A binder for the exodeoxyribonuclease 7 small subunit had to cover a long, largely helical surface where methionine, leucine and phenylalanine side chains lay among charged and polar groups. Burying hydrocarbon is generally favorable, but burying a polar group costs hydration unless it finds a partner. All structures and binding effects here were predictions from modelled interfaces, and none was measured.

Target sequence: MSEEEHKEHAPTFEEAMEHLEQIVTKLEENDVPLEKAIDLFQEGMALSKICHDKLESVSKKMDQMISSDGESKPFTLREDDQQ

The starting binder, the first working design, laid two helices along this surface. Its sequence was: MKKKKKKKKKRKKKKIMAKLLKKIVIGIIKYHDINTRLAEKAIEIVNDEKKSLNESDAEEAEKFLEKIEKYYEEYDNLNNKLLKRVIKALKKLK

The predicted pose of the binder on its target:
């Protein structure tokens, strides 16, 4: 199975980032008309929100895992009952 | 009897999590750079084109500029909070 992107589904974080990079590259081209720039920016905002939501979701999941490990350690060694 | 298996499992989980957190930091940094470029280029184009618009269209362009600036400020605040959280977690795991 190749690593090439597959566009039949909701984008992954990496797919959304790649698409967002393409939008910025198009904005950086010469002679971009105002109407196109508005459309590109609005599309970029939607992709940016997808990327942010995925980063936030992973960050919250990491907080839960770290919190469980760290909180257990300071207050209780519950997994081992090392008392 | 102590369950050493749980401690070994936690140490492996810690190492996997540290690697994942580093990938997330890289992703946040790349995401921030791309969003900054997105906002800056859009603002640049709108400001340049605004000068040749009639009064009604120029007013709409101004409203769009405000939208871009609000978006960037909101995004920048959220990204900074995410980055601080992930870096703090990395320091905790070493």

## Variant 1: positions 10 and 89

With binder lysine 10 changed to methionine and alanine 89 to glycine, the variant and the working design were predicted to bind about equally. Met10 lost the salt bridge to target Glu79, while position 89 still only grazed target Ile66. The bridge appeared dispensable, and neither substitution was kept.

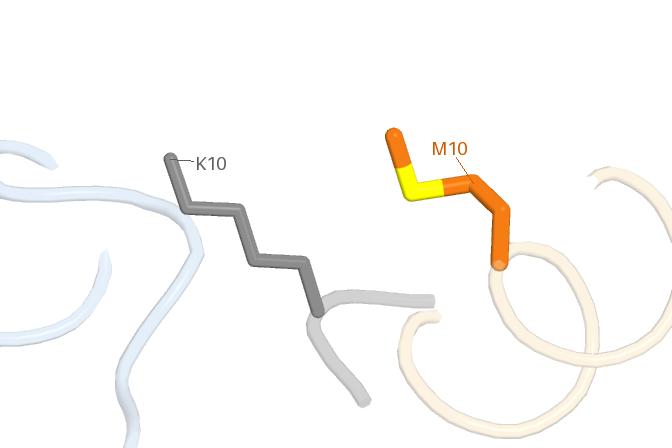
Lysine 10 to methionine, with the old binder overlaid on the new pose, old side chain gray and new orange; target residues, blue in other close-ups, are too distant to appear. Dashes in these pictures mark polar contacts in a single prediction; only those that persist from model to model count as bonds in the text.

## Variant 2: positions 71 and 86

The binder with tyrosine 71 to phenylalanine and valine 86 to alanine was expected to bind more avidly. Phe71 gave up a hydrogen bond to target Ser48 but packed against it, along with Phe41 and Met45. Ala86 made no steady contact. A ring without a hydroxyl may have suited this nonpolar patch, although neither substitution was tested alone. This became the working design.

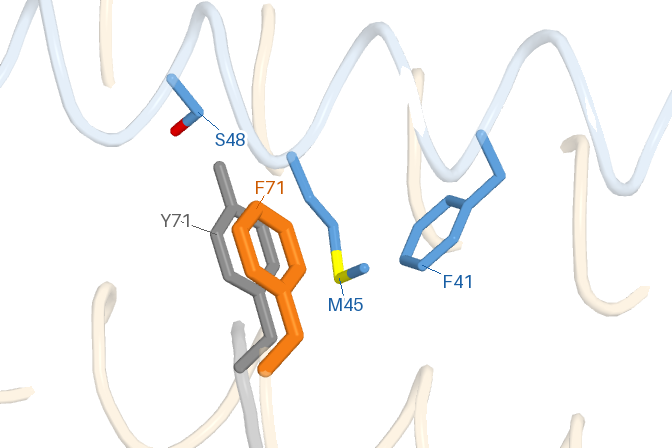
Tyrosine 71 to phenylalanine, beside target Phe41, Met45 and Ser48.

## Variant 3: positions 71 and 85

After phenylalanine 71 to leucine and arginine 85 to tryptophan, predicted affinity was much lower. Leu71 no longer reached target Ser48. Trp85 lay against target Ser59, Met62 and Asp63, replacing the salt bridge to Asp63 with a hydrogen bond. Losing either the ring or the charge could have been responsible, and both substitutions were rejected.

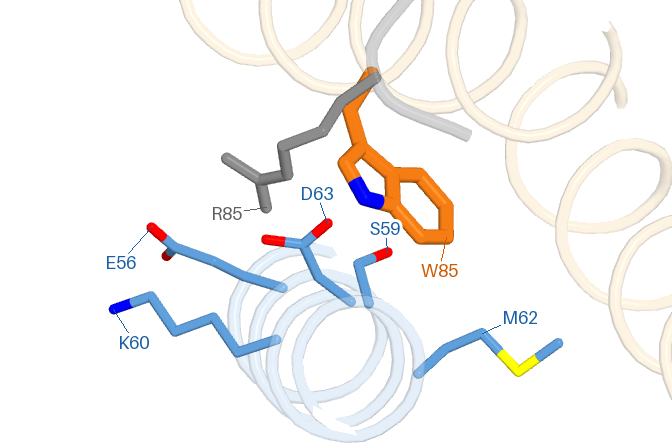
Arginine 85 to tryptophan, near target Ser59, Met62 and Asp63.

## Variant 4: position 67

Changing lysine 67 to methionine brought a predicted loss of binding. Met67 added target Phe41 and Gln42 to its contact with Met45, but binder Tyr75 left target Lys49 and His52. Rearrangement elsewhere may have outweighed the local gain, so lysine stayed.

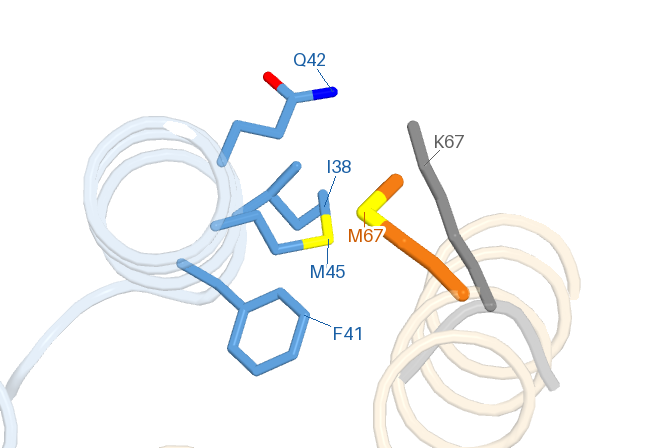
Lysine 67 to methionine, beside target Phe41, Gln42 and Met45.

## Variant 5: positions 30 and 38

The binder was altered by lysine 30 to glutamine and leucine 38 to phenylalanine. Its predicted grip loosened greatly, and no reliable bound structure emerged. Lys30 had only brushed the target, whereas Leu38 had nestled against target Val24, Phe41 and Gly44. Crowding by the larger ring was a plausible cause. The variant was discarded.

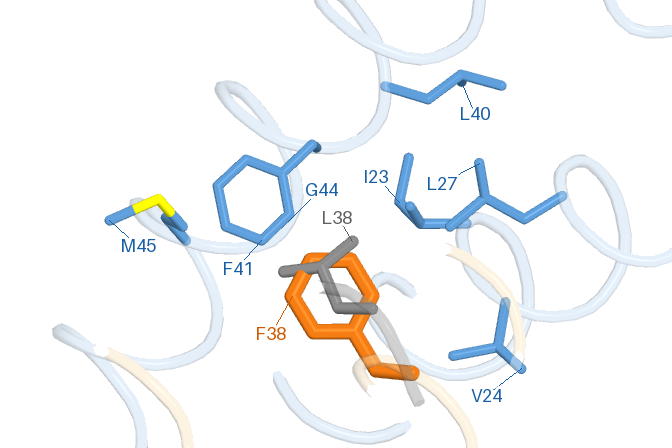
Leucine 38 to phenylalanine, among target residues including Val24, Phe41 and Gly44.

## Variant 6: positions 37, 38, 71 and 93

This variant combined arginine 37 to glutamine, leucine 38 to phenylalanine, phenylalanine 71 to alanine and leucine 93 to threonine. It was predicted to bind far more weakly, with its placement uncertain. Arg37 had paired with target Glu21 and Glu28, and both Leu38 and Phe71 had touched target Phe41. Blame could not be apportioned, and nothing was retained.

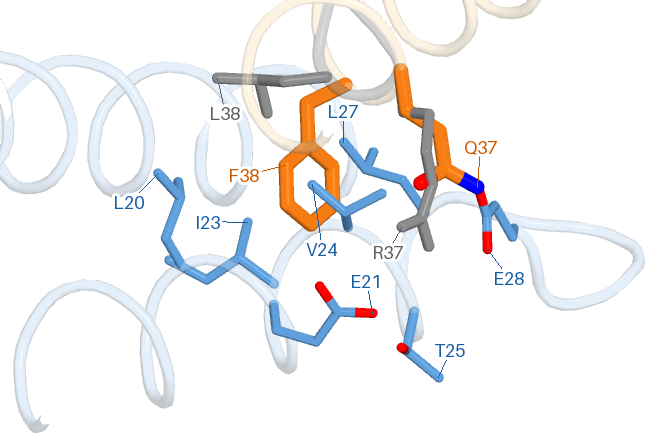
Leucine 38 to phenylalanine and arginine 37 to glutamine, overlaid on the earlier pose near target Glu21, Val24 and Glu28.

## Variant 7: positions 53 and 93

With leucine 53 to tyrosine and leucine 93 to glutamine, the binder was expected to bind far less avidly, and could not be placed with confidence. Leu53, in the connecting loop, had touched target Leu34, and Leu93 had touched target Ile66. Disturbing either nonpolar contact might have mattered. Both leucines stayed.

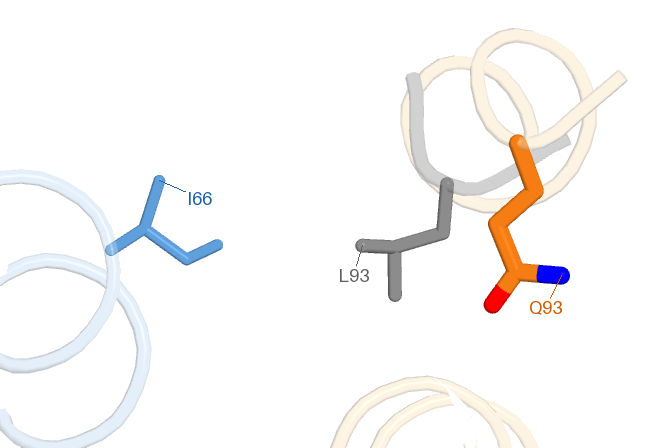
Leucine 93 to glutamine, near target Ile66.

## Variant 8: positions 28 and 71

After isoleucine 28 to alanine and phenylalanine 71 to leucine, computed affinity fell sharply. Ala28 scarcely reached target Leu55, and Leu71 held only target Met45. Every variant lacking an aromatic residue at 71 had fared badly, suggesting that the ring mattered, though each carried other substitutions. This one was also rejected.

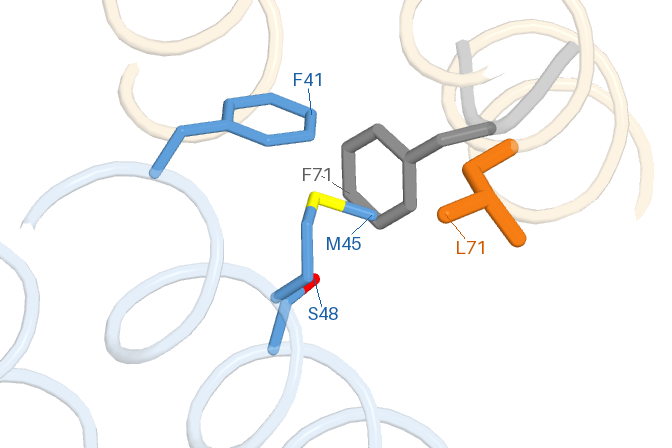
Phenylalanine 71 to leucine, beside target Phe41, Met45 and Ser48.

## Variant 9: position 69

Changing glutamate 69 to leucine left predicted binding essentially unchanged. Neither side chain touched the target steadily, so the extra hydrocarbon had no evident partner, although contacts shifted elsewhere. Glutamate stayed.

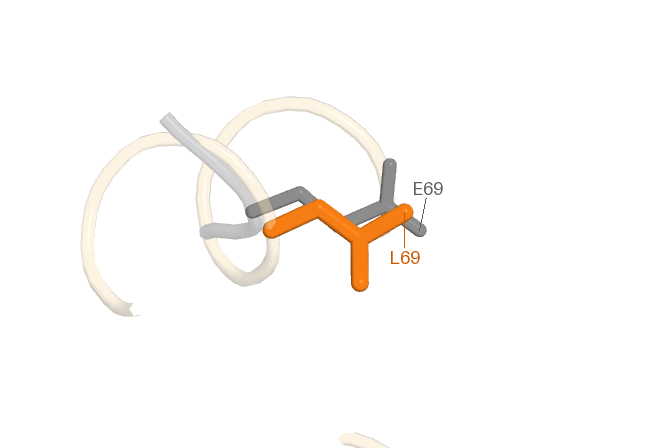
Glutamate 69 to leucine, with no target residue close enough to show.

## Variant 10: positions 37 and 93

Arginine 37 to methionine, with leucine 93 to glutamine, kept the modelled grip about as it was. Met37 still packed against target Val24 without the salt bridges to Glu21 and Glu28, and Gln93 let go of target Ile66. These contacts seemed expendable, which cast suspicion on Tyr53 in variant 7. Neither substitution was adopted.

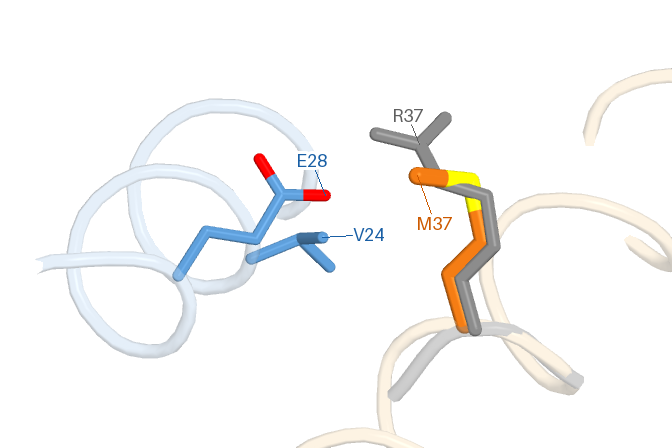
Arginine 37 to methionine, with the old binder overlaid on the new pose, near target Val24 and Glu28.

## Variant 11: position 1

The methionine 1 to proline variant and the working design were predicted to bind about alike. This terminal position made no lasting target contact in either, and the working design stood.

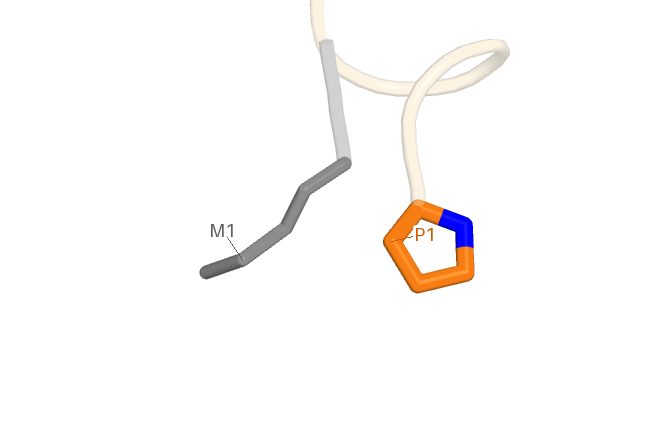
Methionine 1 to proline, with no target residue nearby.

## Variant 12: positions 1, 5, 16 and 31

The binder with methionine 1 to proline, lysine 5 to phenylalanine, isoleucine 16 to glutamate and tyrosine 31 to leucine was expected to bind more avidly. Only position 31 touched the target steadily. Leu31 kept target Met17, Cys51 and His52 while giving up tyrosine's hydrogen bonds to Ser48. A smaller, nonpolar residue may have fitted better, though the substitutions away from the interface could have contributed. All four were carried forward.

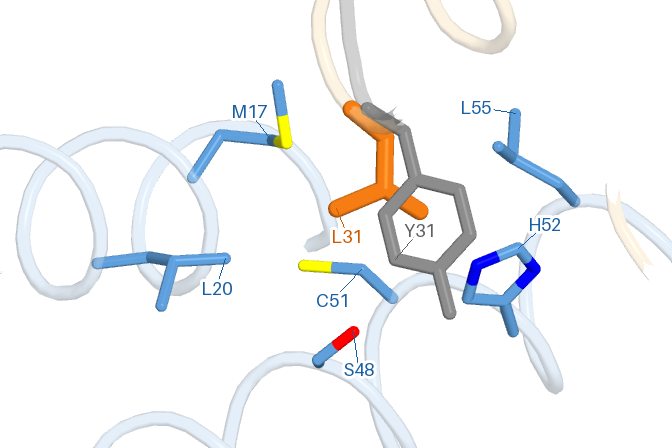
Tyrosine 31 to leucine, near target Met17, Ser48, Cys51 and His52.

## Variant 13: position 34

After isoleucine 34 to leucine, predicted affinity was higher. Binder Leu34 retained target Met17, Leu20 and Glu21 and also reached Val24, while binder Lys30 gained a salt bridge to Glu21. These isomers differ only in branching, so shape, perhaps with leucine's greater helix preference, probably explained the gain. This became the working design.

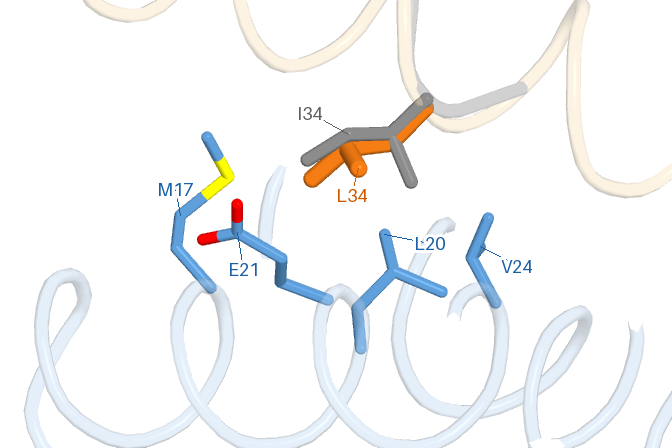
Isoleucine 34 to leucine, against target Met17, Leu20, Glu21 and Val24.

## Variant 14: position 27

Changing glycine 27 to aspartate made no clear difference to predicted binding. Asp27 packed against target Phe13, which glycine had only approached. A carboxylate is a poor partner for a nonpolar ring, so the added contact may have offered little. Glycine stayed.

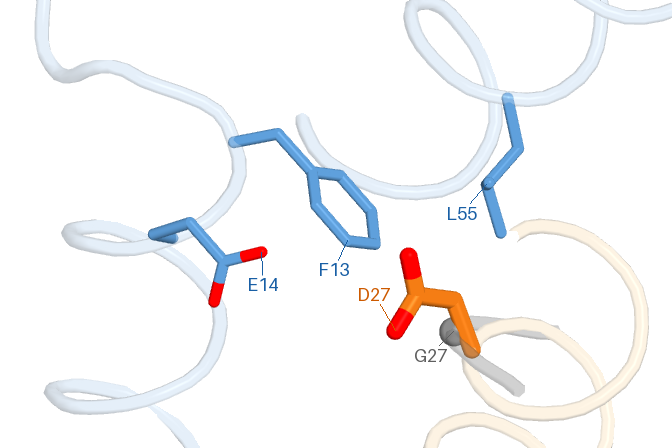
Glycine 27 to aspartate, near target Phe13, Glu14 and Leu55.

## Variant 15: position 30

The binder was altered by lysine 30 to arginine, and its computed grip remained much the same. Arg30 still touched target Met17 but paired with Glu14 instead of Glu21, apparently an even trade. Lysine was retained.

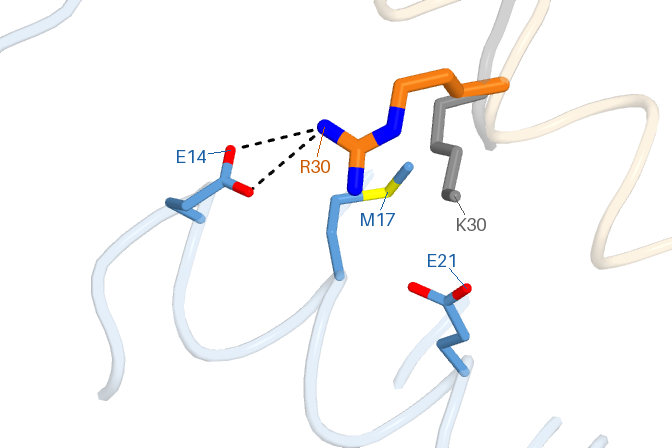
Lysine 30 to arginine, near target Glu14, Met17 and Glu21.

## Variant 16: positions 13, 34, 38 and 68

This variant carried lysine 13 to glutamine, leucine 34 to alanine, leucine 38 to arginine and isoleucine 68 to methionine. It was predicted to bind far more weakly, and gave no trustworthy complex. Lys13 had paired with target Asp69, and Ile68 had touched target Phe41. Shortening one leucine and putting a charge in place of the other probably spoiled the packing around target Val24, though neither effect was isolated. All were rejected.

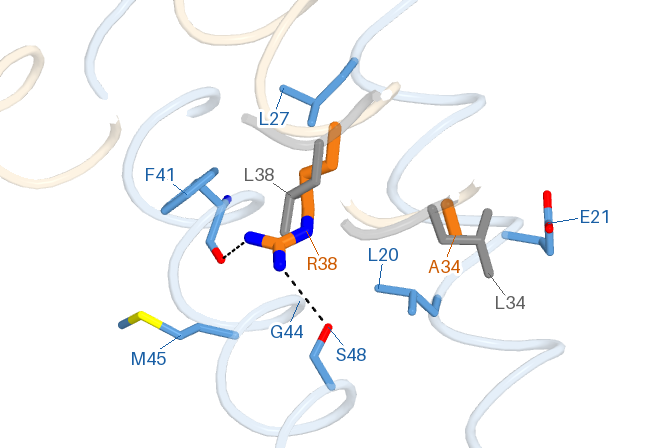
Leucine 38 to arginine and leucine 34 to alanine, near target Leu20, Glu21, Phe41 and Gly44.

## Variant 17: positions 45, 49, 64 and 85

With isoleucine 45 to valine, glutamate 49 to methionine, phenylalanine 64 to tyrosine and arginine 85 to glutamate, the binder was expected to bind far less avidly. Val45 lost target Leu27 and Val32 while gaining Leu34, which Met49 also touched. Tyr64 lost target Phe41, and Glu85 brought negative charge to a position formerly near target Glu56 and Asp63. Several costs may have accumulated, and the variant was dropped.

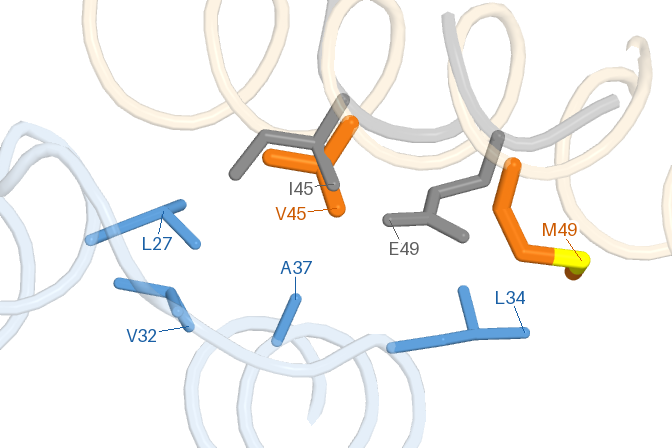
Isoleucine 45 to valine and glutamate 49 to methionine, near target Leu27, Val32, Leu34 and Ala37.

## Variant 18: positions 34 and 45

After leucine 34 to valine and isoleucine 45 to valine, predicted affinity was lower. Val34 no longer reached target Met17 or Val24, Val45 lost target Leu27, and binder Lys30 lost its salt bridge. The valines were probably too short, and neither was kept.

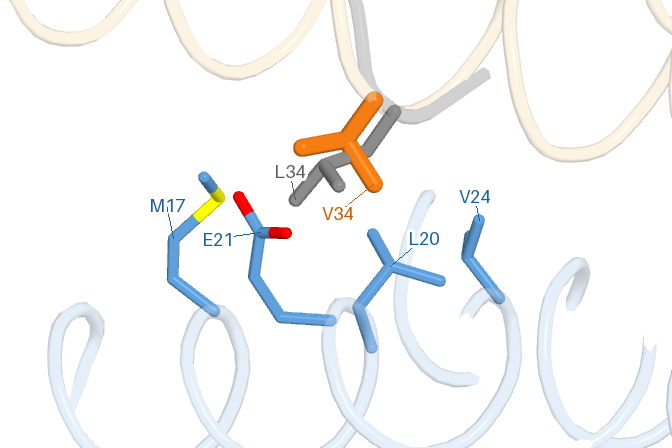
Leucine 34 to valine, near target Met17, Leu20, Glu21 and Val24.

## Variant 19: positions 17 and 24

Changing methionine 17 to isoleucine and isoleucine 24 to histidine improved predicted binding. Ile17 kept target Met65 and Ile66 but lost Met62. His24 retained target Val58, added Leu55 and hydrogen-bonded to Ser59, while binder Arg85 paired with target Glu56. Histidine's combination of packing and polar bonding may have helped, but its share was not isolated. Both substitutions were kept.

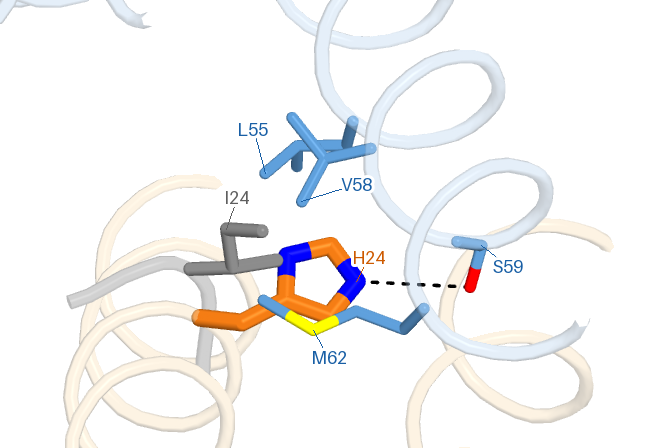
Isoleucine 24 to histidine, beside target Leu55, Val58 and Ser59.

## What the predictions favored

Variant 19 was the best design overall, with a confidently modelled interface and far better predicted binding than the start. It combined the substitutions of variants 2, 12, 13 and 19.

Final sequence: PKKKFKKKKKRKKKKEIAKLLKKHVIGIIKLHDLNTRLAEKAIEIVNDEKKSLNESDAEEAEKFLEKIEKFYEEYDNLNNKLLKRAIKALKKLK

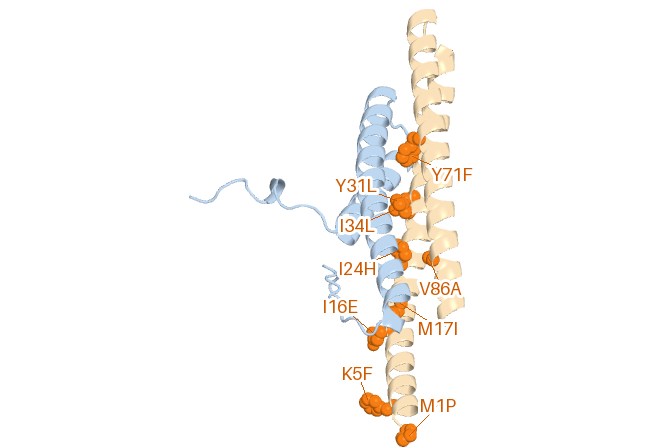
The final complex, target pale blue and binder pale orange, with side chains that differ from the start as orange spheres.

The predictions favored well-fitted nonpolar side chains along the interface: binder Leu31 against target Met17 and Cys51, Leu34 and Leu38 around target Val24, Ile45 reaching target Leu27, and Phe64 and Phe71 on target Phe41. Only the preference for leucine over isoleucine at 34 came from an isolated improvement. Farther along, the best design placed Ile28 on target Leu55, Ile17 on target Met65 and Ile66, His24 beside target Ser59, and positive Arg85 near target Glu56 and Asp63.

The models argued against shortening positions 28, 34 or 45, putting bulk or charge at 38, enlarging 53, or removing the ring at 71 or the positive charge at 85, although these warnings came from combined substitutions. Methionine at 67 was unfavorable by itself. Salt bridges from positions 10 and 37 appeared optional, and side-chain shape at the nonpolar patches seemed to matter more than simply adding contacts.